Designing a minibinder against a PemK/MazF family toxin

The target was a type II toxin-antitoxin system PemK/MazF family toxin from a Patescibacteria bacterium.

Target sequence: MQNKNIHSSDIWLVSSDPSVGREYVGVRPAVVIQQEFLPEVGGLYTVMLMGSYKQKRWKHDVLVQTSEVNHLRKPTLVKVQHIQSYDVSRFIRKIGMLEDQWFLLIQEYLRSHFGL

Starting binder: SKKEKYAKYLQIAEQQLSKFEKELKNGEAKSPEEKAFAKDMIFEFKLLRKAVRKRAKKQGIKLN

Computed backbone of the complex, before any changes:
Amino acid sequence: MQNKNIHSSDIWLVSSDPSVGREYVGVRPAVVIQQEFLPEVGGLYTVMLMGSYKQKRWKHDVLVQTSEVNHLRKPTLVKVQHIQSYDVSRFIRKIGMLEDQWFLLIQEYLRSHFGL
Amino acid sequence: SKKEKYAKYLQIAEQQLSKFEKELKNGEAKSPEEKAFAKDMIFEFKLLRKAVRKRAKKQGIKLN
């Protein structure tokens, strides 16, 4: 199938699910949040969708400033409750990598959210 | 090393907290949008500081 090197903390442009809101088919950034990679059964990857910093921010959403590492064009929110399991075919192009300090906040949210 | 990395994140957090808190206090963040962004960044860097200290303590790493 497609050979893509998708790693934890990568930020990729992804094709969002058109089955939710037929008129809205978007290409948007997403950060890969899994640390362990599951067996290769079509390349499913767990991501959090990202959106404009001007969108409504949930209390624990992570606001990411632009940097030379993440290559974001403007401040961007990691929508921590928008967790998706996307097939590798939805991964269009790697943008960059999320810095460890922001990834740490995502992990702290997940621990709290799941009671771990 | 993890100690050096965590120390770096704390330094960044303290510097950014001071910066944004001063911007709100001194009136440099004038528009509602600028004020909201500064408040968001203050909140976020406070979370970062707390998370780093929590992890360092759990791992037995002493930070200043």
């Amino acid at each position: 199938m497609q050979n893509k090197n998708i790693h934890s903390s990568d930020i990729w442009l992804v094709s969002s699910d058109p089955s939710v809101g037929r008129e809205y088919v978007g290409v948007r950034p997403a950060v890969v949040i899994q640390q362990e990679f599951l067996p290769e059964v079509g390349g499913l990857y767990t991501v959090m969708l990202m959106g404009s910093y001007k969108q409504k921010r949930w209390k624990h959403d992570v606001l990411v400033q632009t940097s030379e590492v993440n290559h974001l064009r403007k401040p961007t929110l990691v929508k921590v409750q928008h967790i998706q399991s996307y097939d590798v075919s939805r991964f269009i192009r790697k943008i960059g990598m999320l810095e460890d300090q922001w990834f740490l906040l995502i992990q702290e949210y997940l621990r709290s959210h799941f009671g771990l | 090393s993890k100690k050096e990395k965590y120390a770096k994140y704390l330094q960044i957090a303290e510097q950014q907290l001071s910066k944004f808190e001063k911007e709100l206090k001194n009136g440099e963040a004038k528009s509602p949008e600028e004020k909201a962004f500064a408040k968001d960044m203050i909140f976020e860097f406070k979370l970062l500081r707390k998370a780093v200290r929590k992890r360092a303590k759990k791992q037995g790493i002493k930070l200043n």

All structures and binding outcomes here are computed predictions, not experimental measurements.

1. F37Y, L48V and R55A, all in the binder's second helix, weakened the modelled interaction. F37 had rested on the target's L63 and P75, L48 on Q101 and L105, and R55 had formed a salt bridge with E108. The variant could not be placed reliably, leaving the cause unresolved. The starting sequence remained the working design.

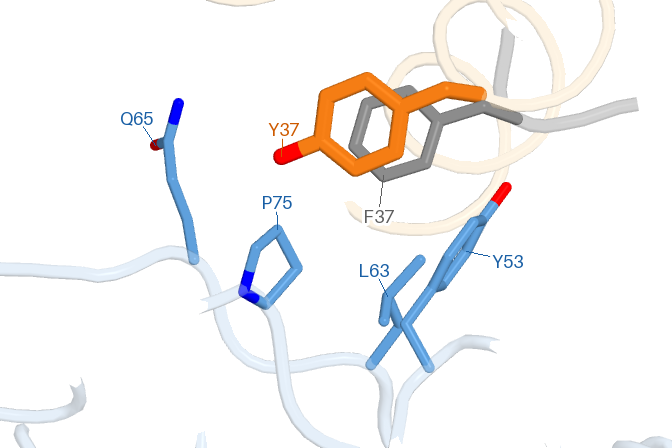
F37Y near target Y53, L63, Q65 and P75, with the old side chain gray, the new one orange and target residues blue. Each close-up shows one of several predicted models, with close polar atoms joined by dashes; some don't hold up in repeat predictions, and the text doesn't count them.

2. D40S, in the second helix, left the modelled interaction about as strong, and was not kept. A salt bridge to the target's R57 gave way to a backbone hydrogen bond with the same residue, suggesting that the charge pair was dispensable at this stage.

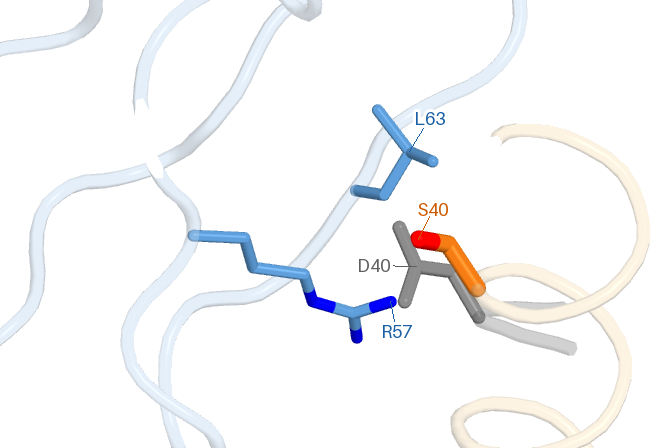
D40S beside target R57 and L63.

3. With Y9F, in the first helix, the binder was more likely to bind, by the model. Tyrosine had lain against the target's D100 and Q101; phenylalanine also reached L104, whose nonpolar side chain plausibly suited a ring without a hydroxyl. This became the working design.

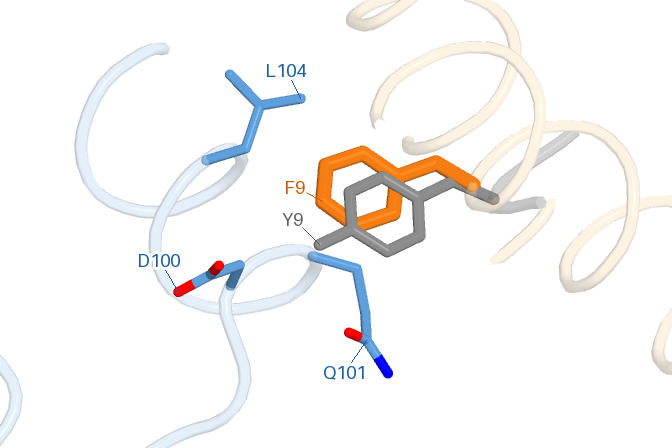
Y9F beside target D100, Q101 and L104.

4. F37K and A51V together made the modelled interaction much stronger, and both were carried forward. Alanine had only grazed the target's L105 and E108, whereas valine settled against both and L104, probably filling spare room along that helix. Lysine gave up the ring's packing on Y53, L63 and P75, while the binder's D40 gained a hydrogen bond to Y53. Either mutation could have driven the gain.

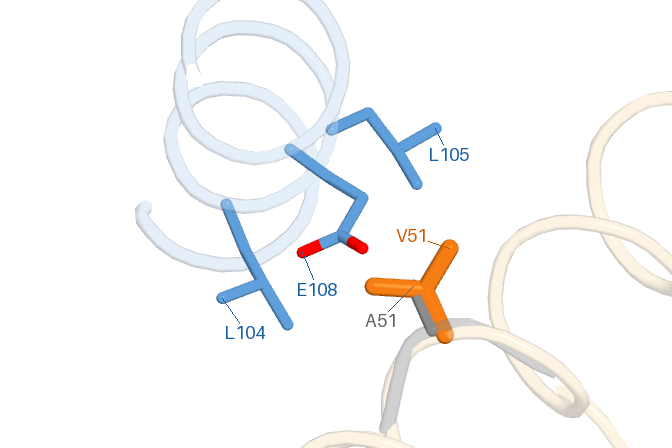
A51V beside target L104, L105 and E108.

5. After E44V, V51N and K54Y, all in the second helix, binding was far less likely, by the model, and the set was dropped. E44 had hydrogen-bonded to the backbone of the target's L63, V51 had covered two leucines, and the binder's K54 had paired with E108. Each replacement lacked the chemistry for that role, but no dependable structure emerged to show which mattered.

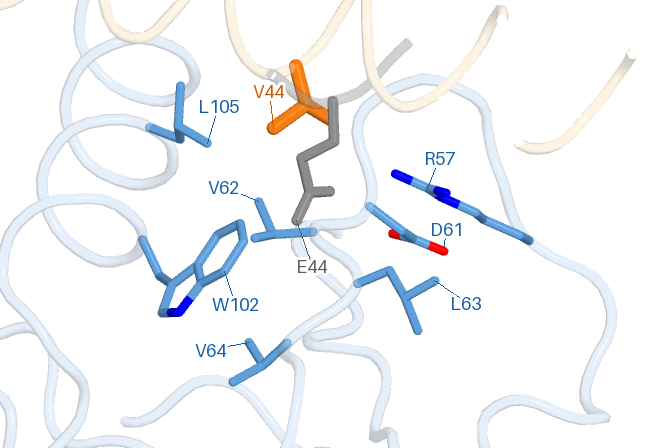
E44V amid target R57, V62, L63, W102 and L105.

6. The modelled interaction became much weaker with D40S, M41L and F43M, which were discarded. S40 hydrogen-bonded to the target's R57 instead of Y53, L41 kept Q65 but lost L63, and M43 gave up a faint contact with K59. Serine had been tolerated before the Y53 bond formed, so losing that bond may have contributed.

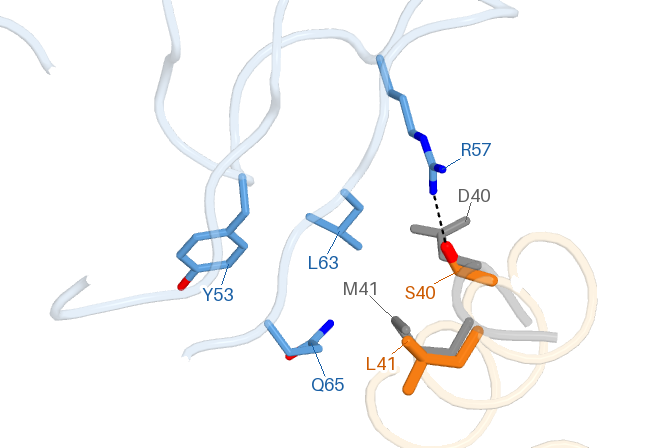
D40S and M41L near target Y53, R57, L63 and Q65.

7. F9Q and E33D left the binder far less likely to bind, by the model, and were not retained. Glutamine only brushed the target's D100, Q101 and L104, where the ring had packed. Position 33, in the second helix, made no lasting target contact in either form, so the missing ring was the more visible explanation.

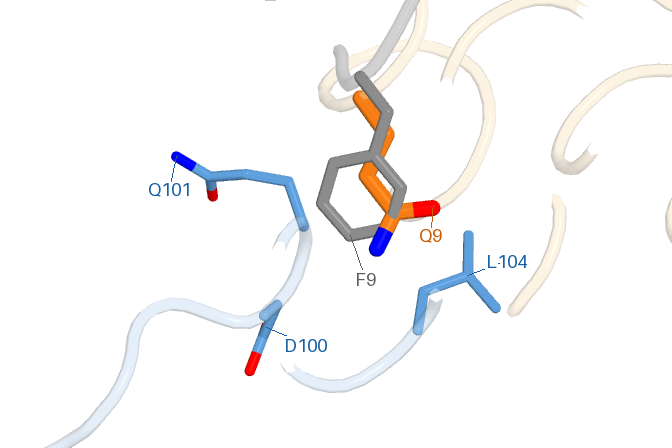
F9Q beside target D100, Q101 and L104.

8. F9Y with E33S also weakened the modelled interaction sharply, and the working design stood. Tyrosine held the target's Q101 and L104 but lost D100, while S33 stayed clear of the target. The direction agreed with trial 3, but so small a contact change hardly explained the size, and an indirect effect of replacing E33 remained possible.

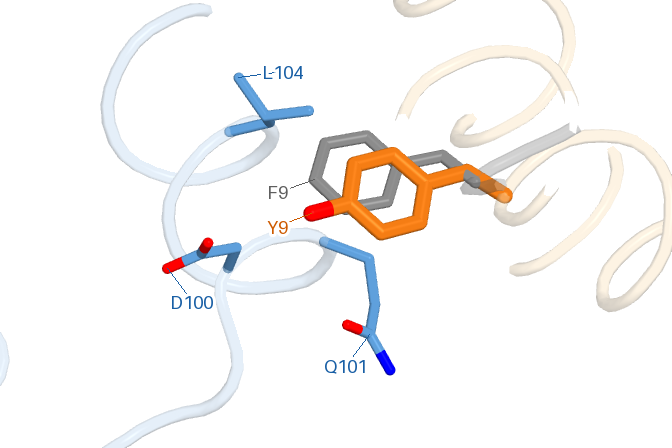
F9Y beside target D100, Q101 and L104.

9. K37M alone made binding less likely, by the model, and was set aside. Methionine packed on the target's Y53, L63 and P75, where lysine had made only glancing contact with Y53 and Q65. However, the binder's D40 lost its hydrogen bond to Y53, a loss that may have outweighed the added nonpolar contact.

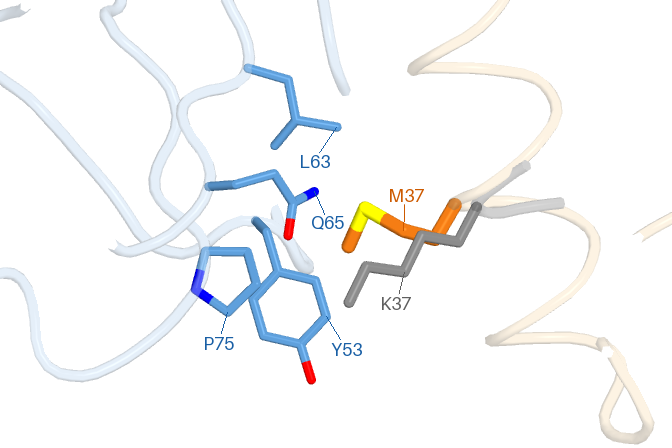
K37M near target Y53, L63, Q65 and P75.

10. A36W and D40L, a turn apart in the second helix, gave a much weaker modelled interaction and were rejected. Tryptophan lay against the target's Y53, which alanine had scarcely reached. Leucine could not reproduce aspartate's hydrogen bond to Y53 and only skimmed R57 and L63. Again, extra packing apparently failed to compensate for a polar contact.

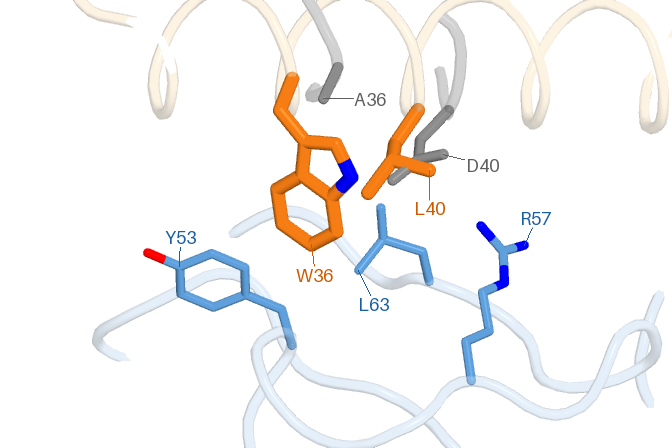
D40L and A36W near target Y53, R57 and L63.

11. The modelled interaction grew stronger with M41L and E44Q, which entered the working design. Leucine preserved methionine's contacts with the target's L63 and Q65. Glutamine kept glutamate's packing on V62, L63 and W102 and its bond to the L63 backbone, adding a hydrogen bond to R57 and contact with L105. A neutral amide may suit these largely nonpolar surroundings better than a charge, though the mutations were not separated.

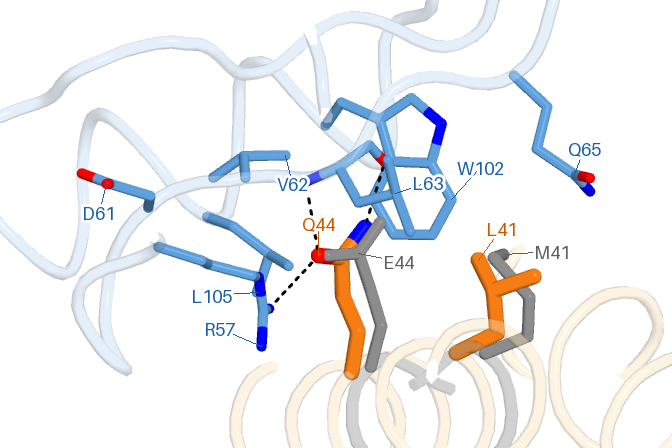
E44Q and M41L amid target R57, V62, L63, Q65, W102 and L105.

12. Q44D and R55A made the binder much less likely to bind, by the model, and were abandoned. No reliable complex was predicted. Aspartate was probably too short to span the target's R57, L63 and W102 as glutamine had. Alanine removed a positive charge near the target's R111, but any relief of repulsion did not rescue the pair.

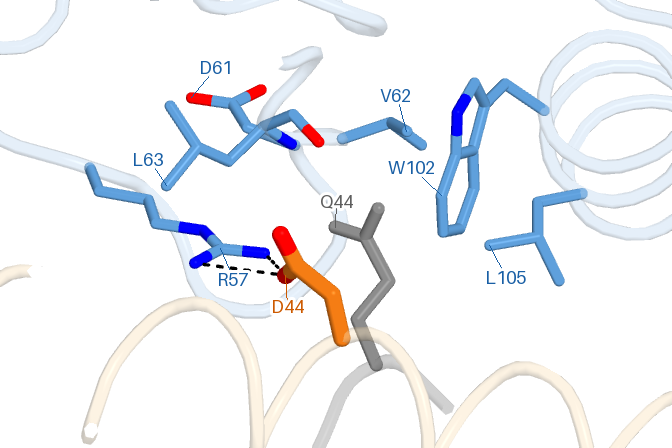
Q44D amid target R57, V62, L63, W102 and L105.

13. F9Y and K37Y scarcely changed the modelled interaction and were not adopted. Y9 retained the ring's contacts with the target's D100, Q101 and L104. Y37 extended lysine's packing on Y53 to L63 and P75, and the binder's Q16 gained a hydrogen bond to Q65. These gains may have offset a cost at position 9.

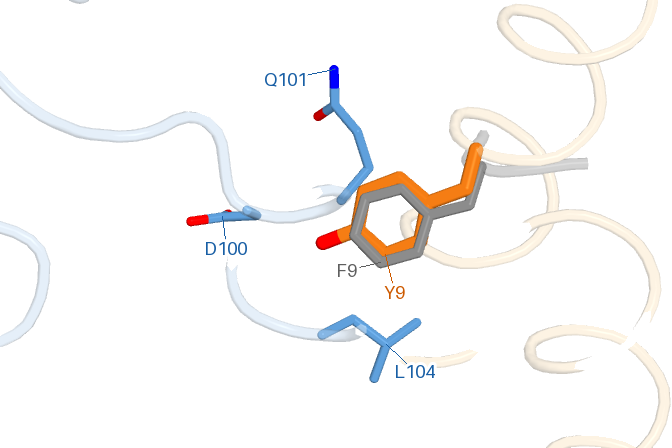
F9Y next to target D100, Q101 and L104.

14. With K37L, Q44L and K54Y, the modelled interaction weakened greatly, and none was kept. L44 still packed on the target's V62, L63 and W102 but could form neither of glutamine's hydrogen bonds. Y54 replaced the salt bridge to E108 with simple packing, L37 made only light contacts, and D40 lost its bond to Y53. New polar contacts from the binder's E33 to the target's Y53 and K54 evidently did not compensate.

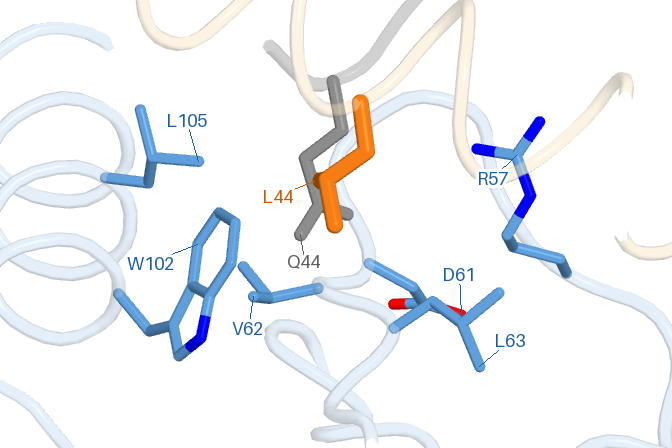
Q44L amid target R57, V62, L63, W102 and L105.

15. A36Q, L47K and R55M, all in the second helix, left binding about as likely, by the model, so the working design stayed. Q36, like alanine, only grazed the target's Y53. K47 traded packing on L105 for a hydrogen bond to H60, M55 removed the charge near R111, and Q44 lost its bond to R57. Gains and losses may have cancelled.

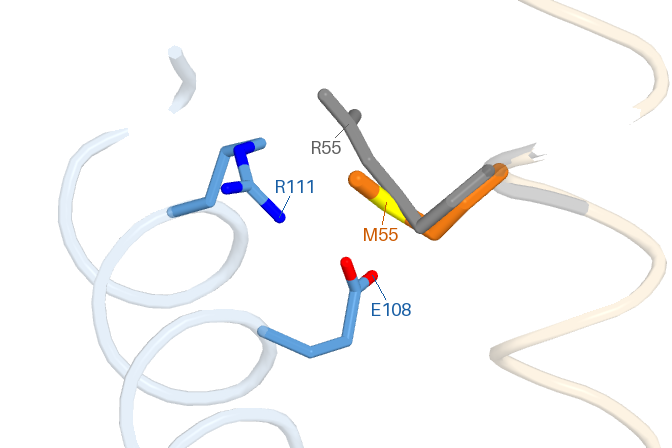
R55M beside target E108 and R111.

16. E23M, K37M and V52S strengthened the modelled interaction and were carried forward. M37 added the target's P75 to lysine's contact with Y53, and unlike in trial 9, D40 kept its hydrogen bond to Y53. Position 23, in the first helix, remained away from the target, and position 52, in the second, still only brushed L104. The contacts did not clearly account for the gain.

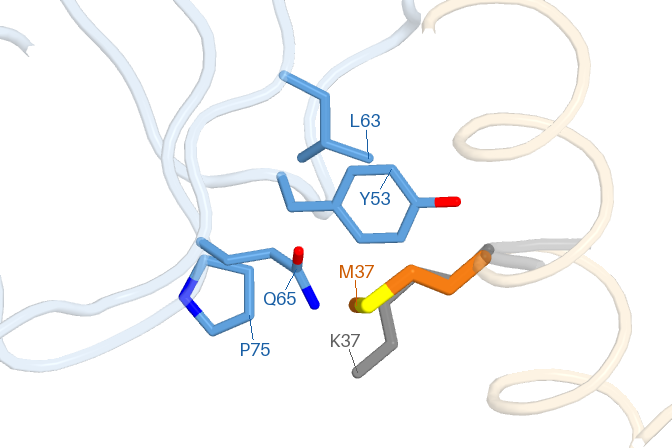
K37M next to target Y53, L63, Q65 and P75.

17. F45Y, in the second helix, made little difference to the modelled interaction and was not retained. Both rings packed on the target's W102, and the hydroxyl found no new partner, suggesting that the ring was the useful part.

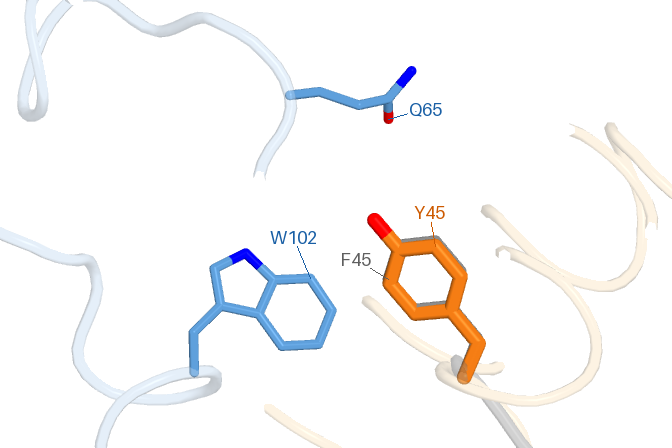
F45Y beside target Q65 and W102.

18. Q44S alone made binding far less likely, by the model, and was dropped. Serine still hydrogen-bonded to the target's R57 but lost the L63 backbone bond and all packing on V62, L63, W102 and L105. The binder's D40 also lost its bond to Y53, and L48 its contact with W102. Polarity without reach appeared insufficient.

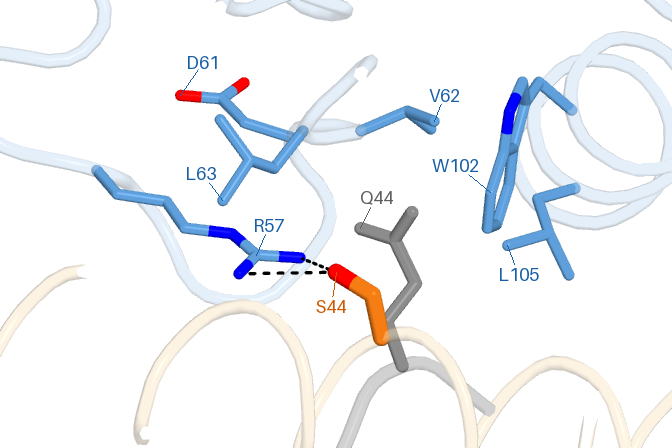
Q44S amid target R57, V62, L63, W102 and L105.

19. D40E and Q44W produced a much weaker modelled interaction and were discarded. The variant had no trustworthy placement on the target. Longer glutamate may have disturbed aspartate's fit with the target's Y53 and R57, while tryptophan may have been too bulky for glutamine's site against L63 and W102.

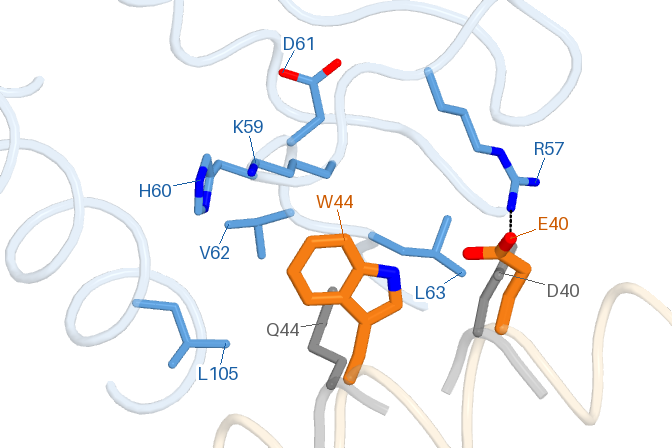
Q44W and D40E near target R57, V62, L63 and L105.

The best design came from trial 16 and differed from the start by Y9F, E23M, F37M, M41L, E44Q, A51V and V52S. Its interface was confidently predicted, and it was far more likely to bind, by the model.

Final binder: SKKEKYAKFLQIAEQQLSKFEKMLKNGEAKSPEEKAMAKDLIFQFKLLRKVSRKRAKKQGIKLN

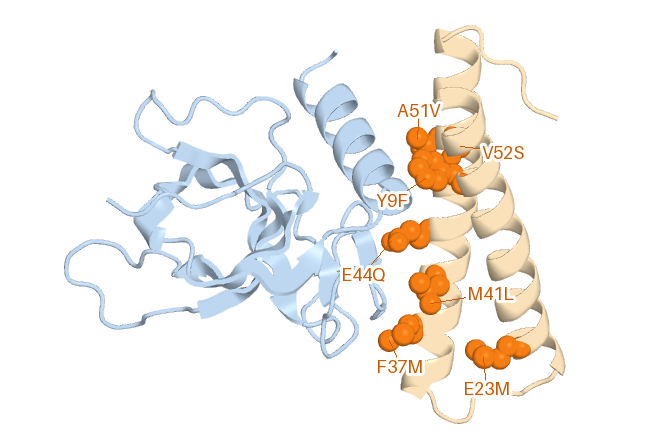
The final complex, with the target pale blue, the binder pale orange and side chains that differ from the start as orange spheres.

The predictions favored glutamine at binder position 44, long enough to pack among the target's V62, L63, W102 and L105 while hydrogen-bonding to R57 and the L63 backbone. Glutamate was workable, but every variant with a shorter, nonpolar or bulky residue there fared far worse, although only serine was tested alone. They also favored aspartate at 40, linking the target's Y53 and R57; extra packing from 36 or 37 did not help when the Y53 bond was lost.

Around this polar center, the preferred binder side chains were nonpolar: phenylalanine at 9 and valine at 51 against the target's L104, leucine at 41 against L63, and leucine at 48 and an aromatic ring at 45 against W102. Methionine at 37 helped only in combination, if at all. The binder's K54 supplied a salt bridge to E108, while R55 appeared replaceable. On these predictions, the changes to avoid are a polar, non-aromatic residue at 9, loss of the hydrogen bond from 40 to Y53 and, above all, a residue at 44 that cannot both pack and hydrogen-bond.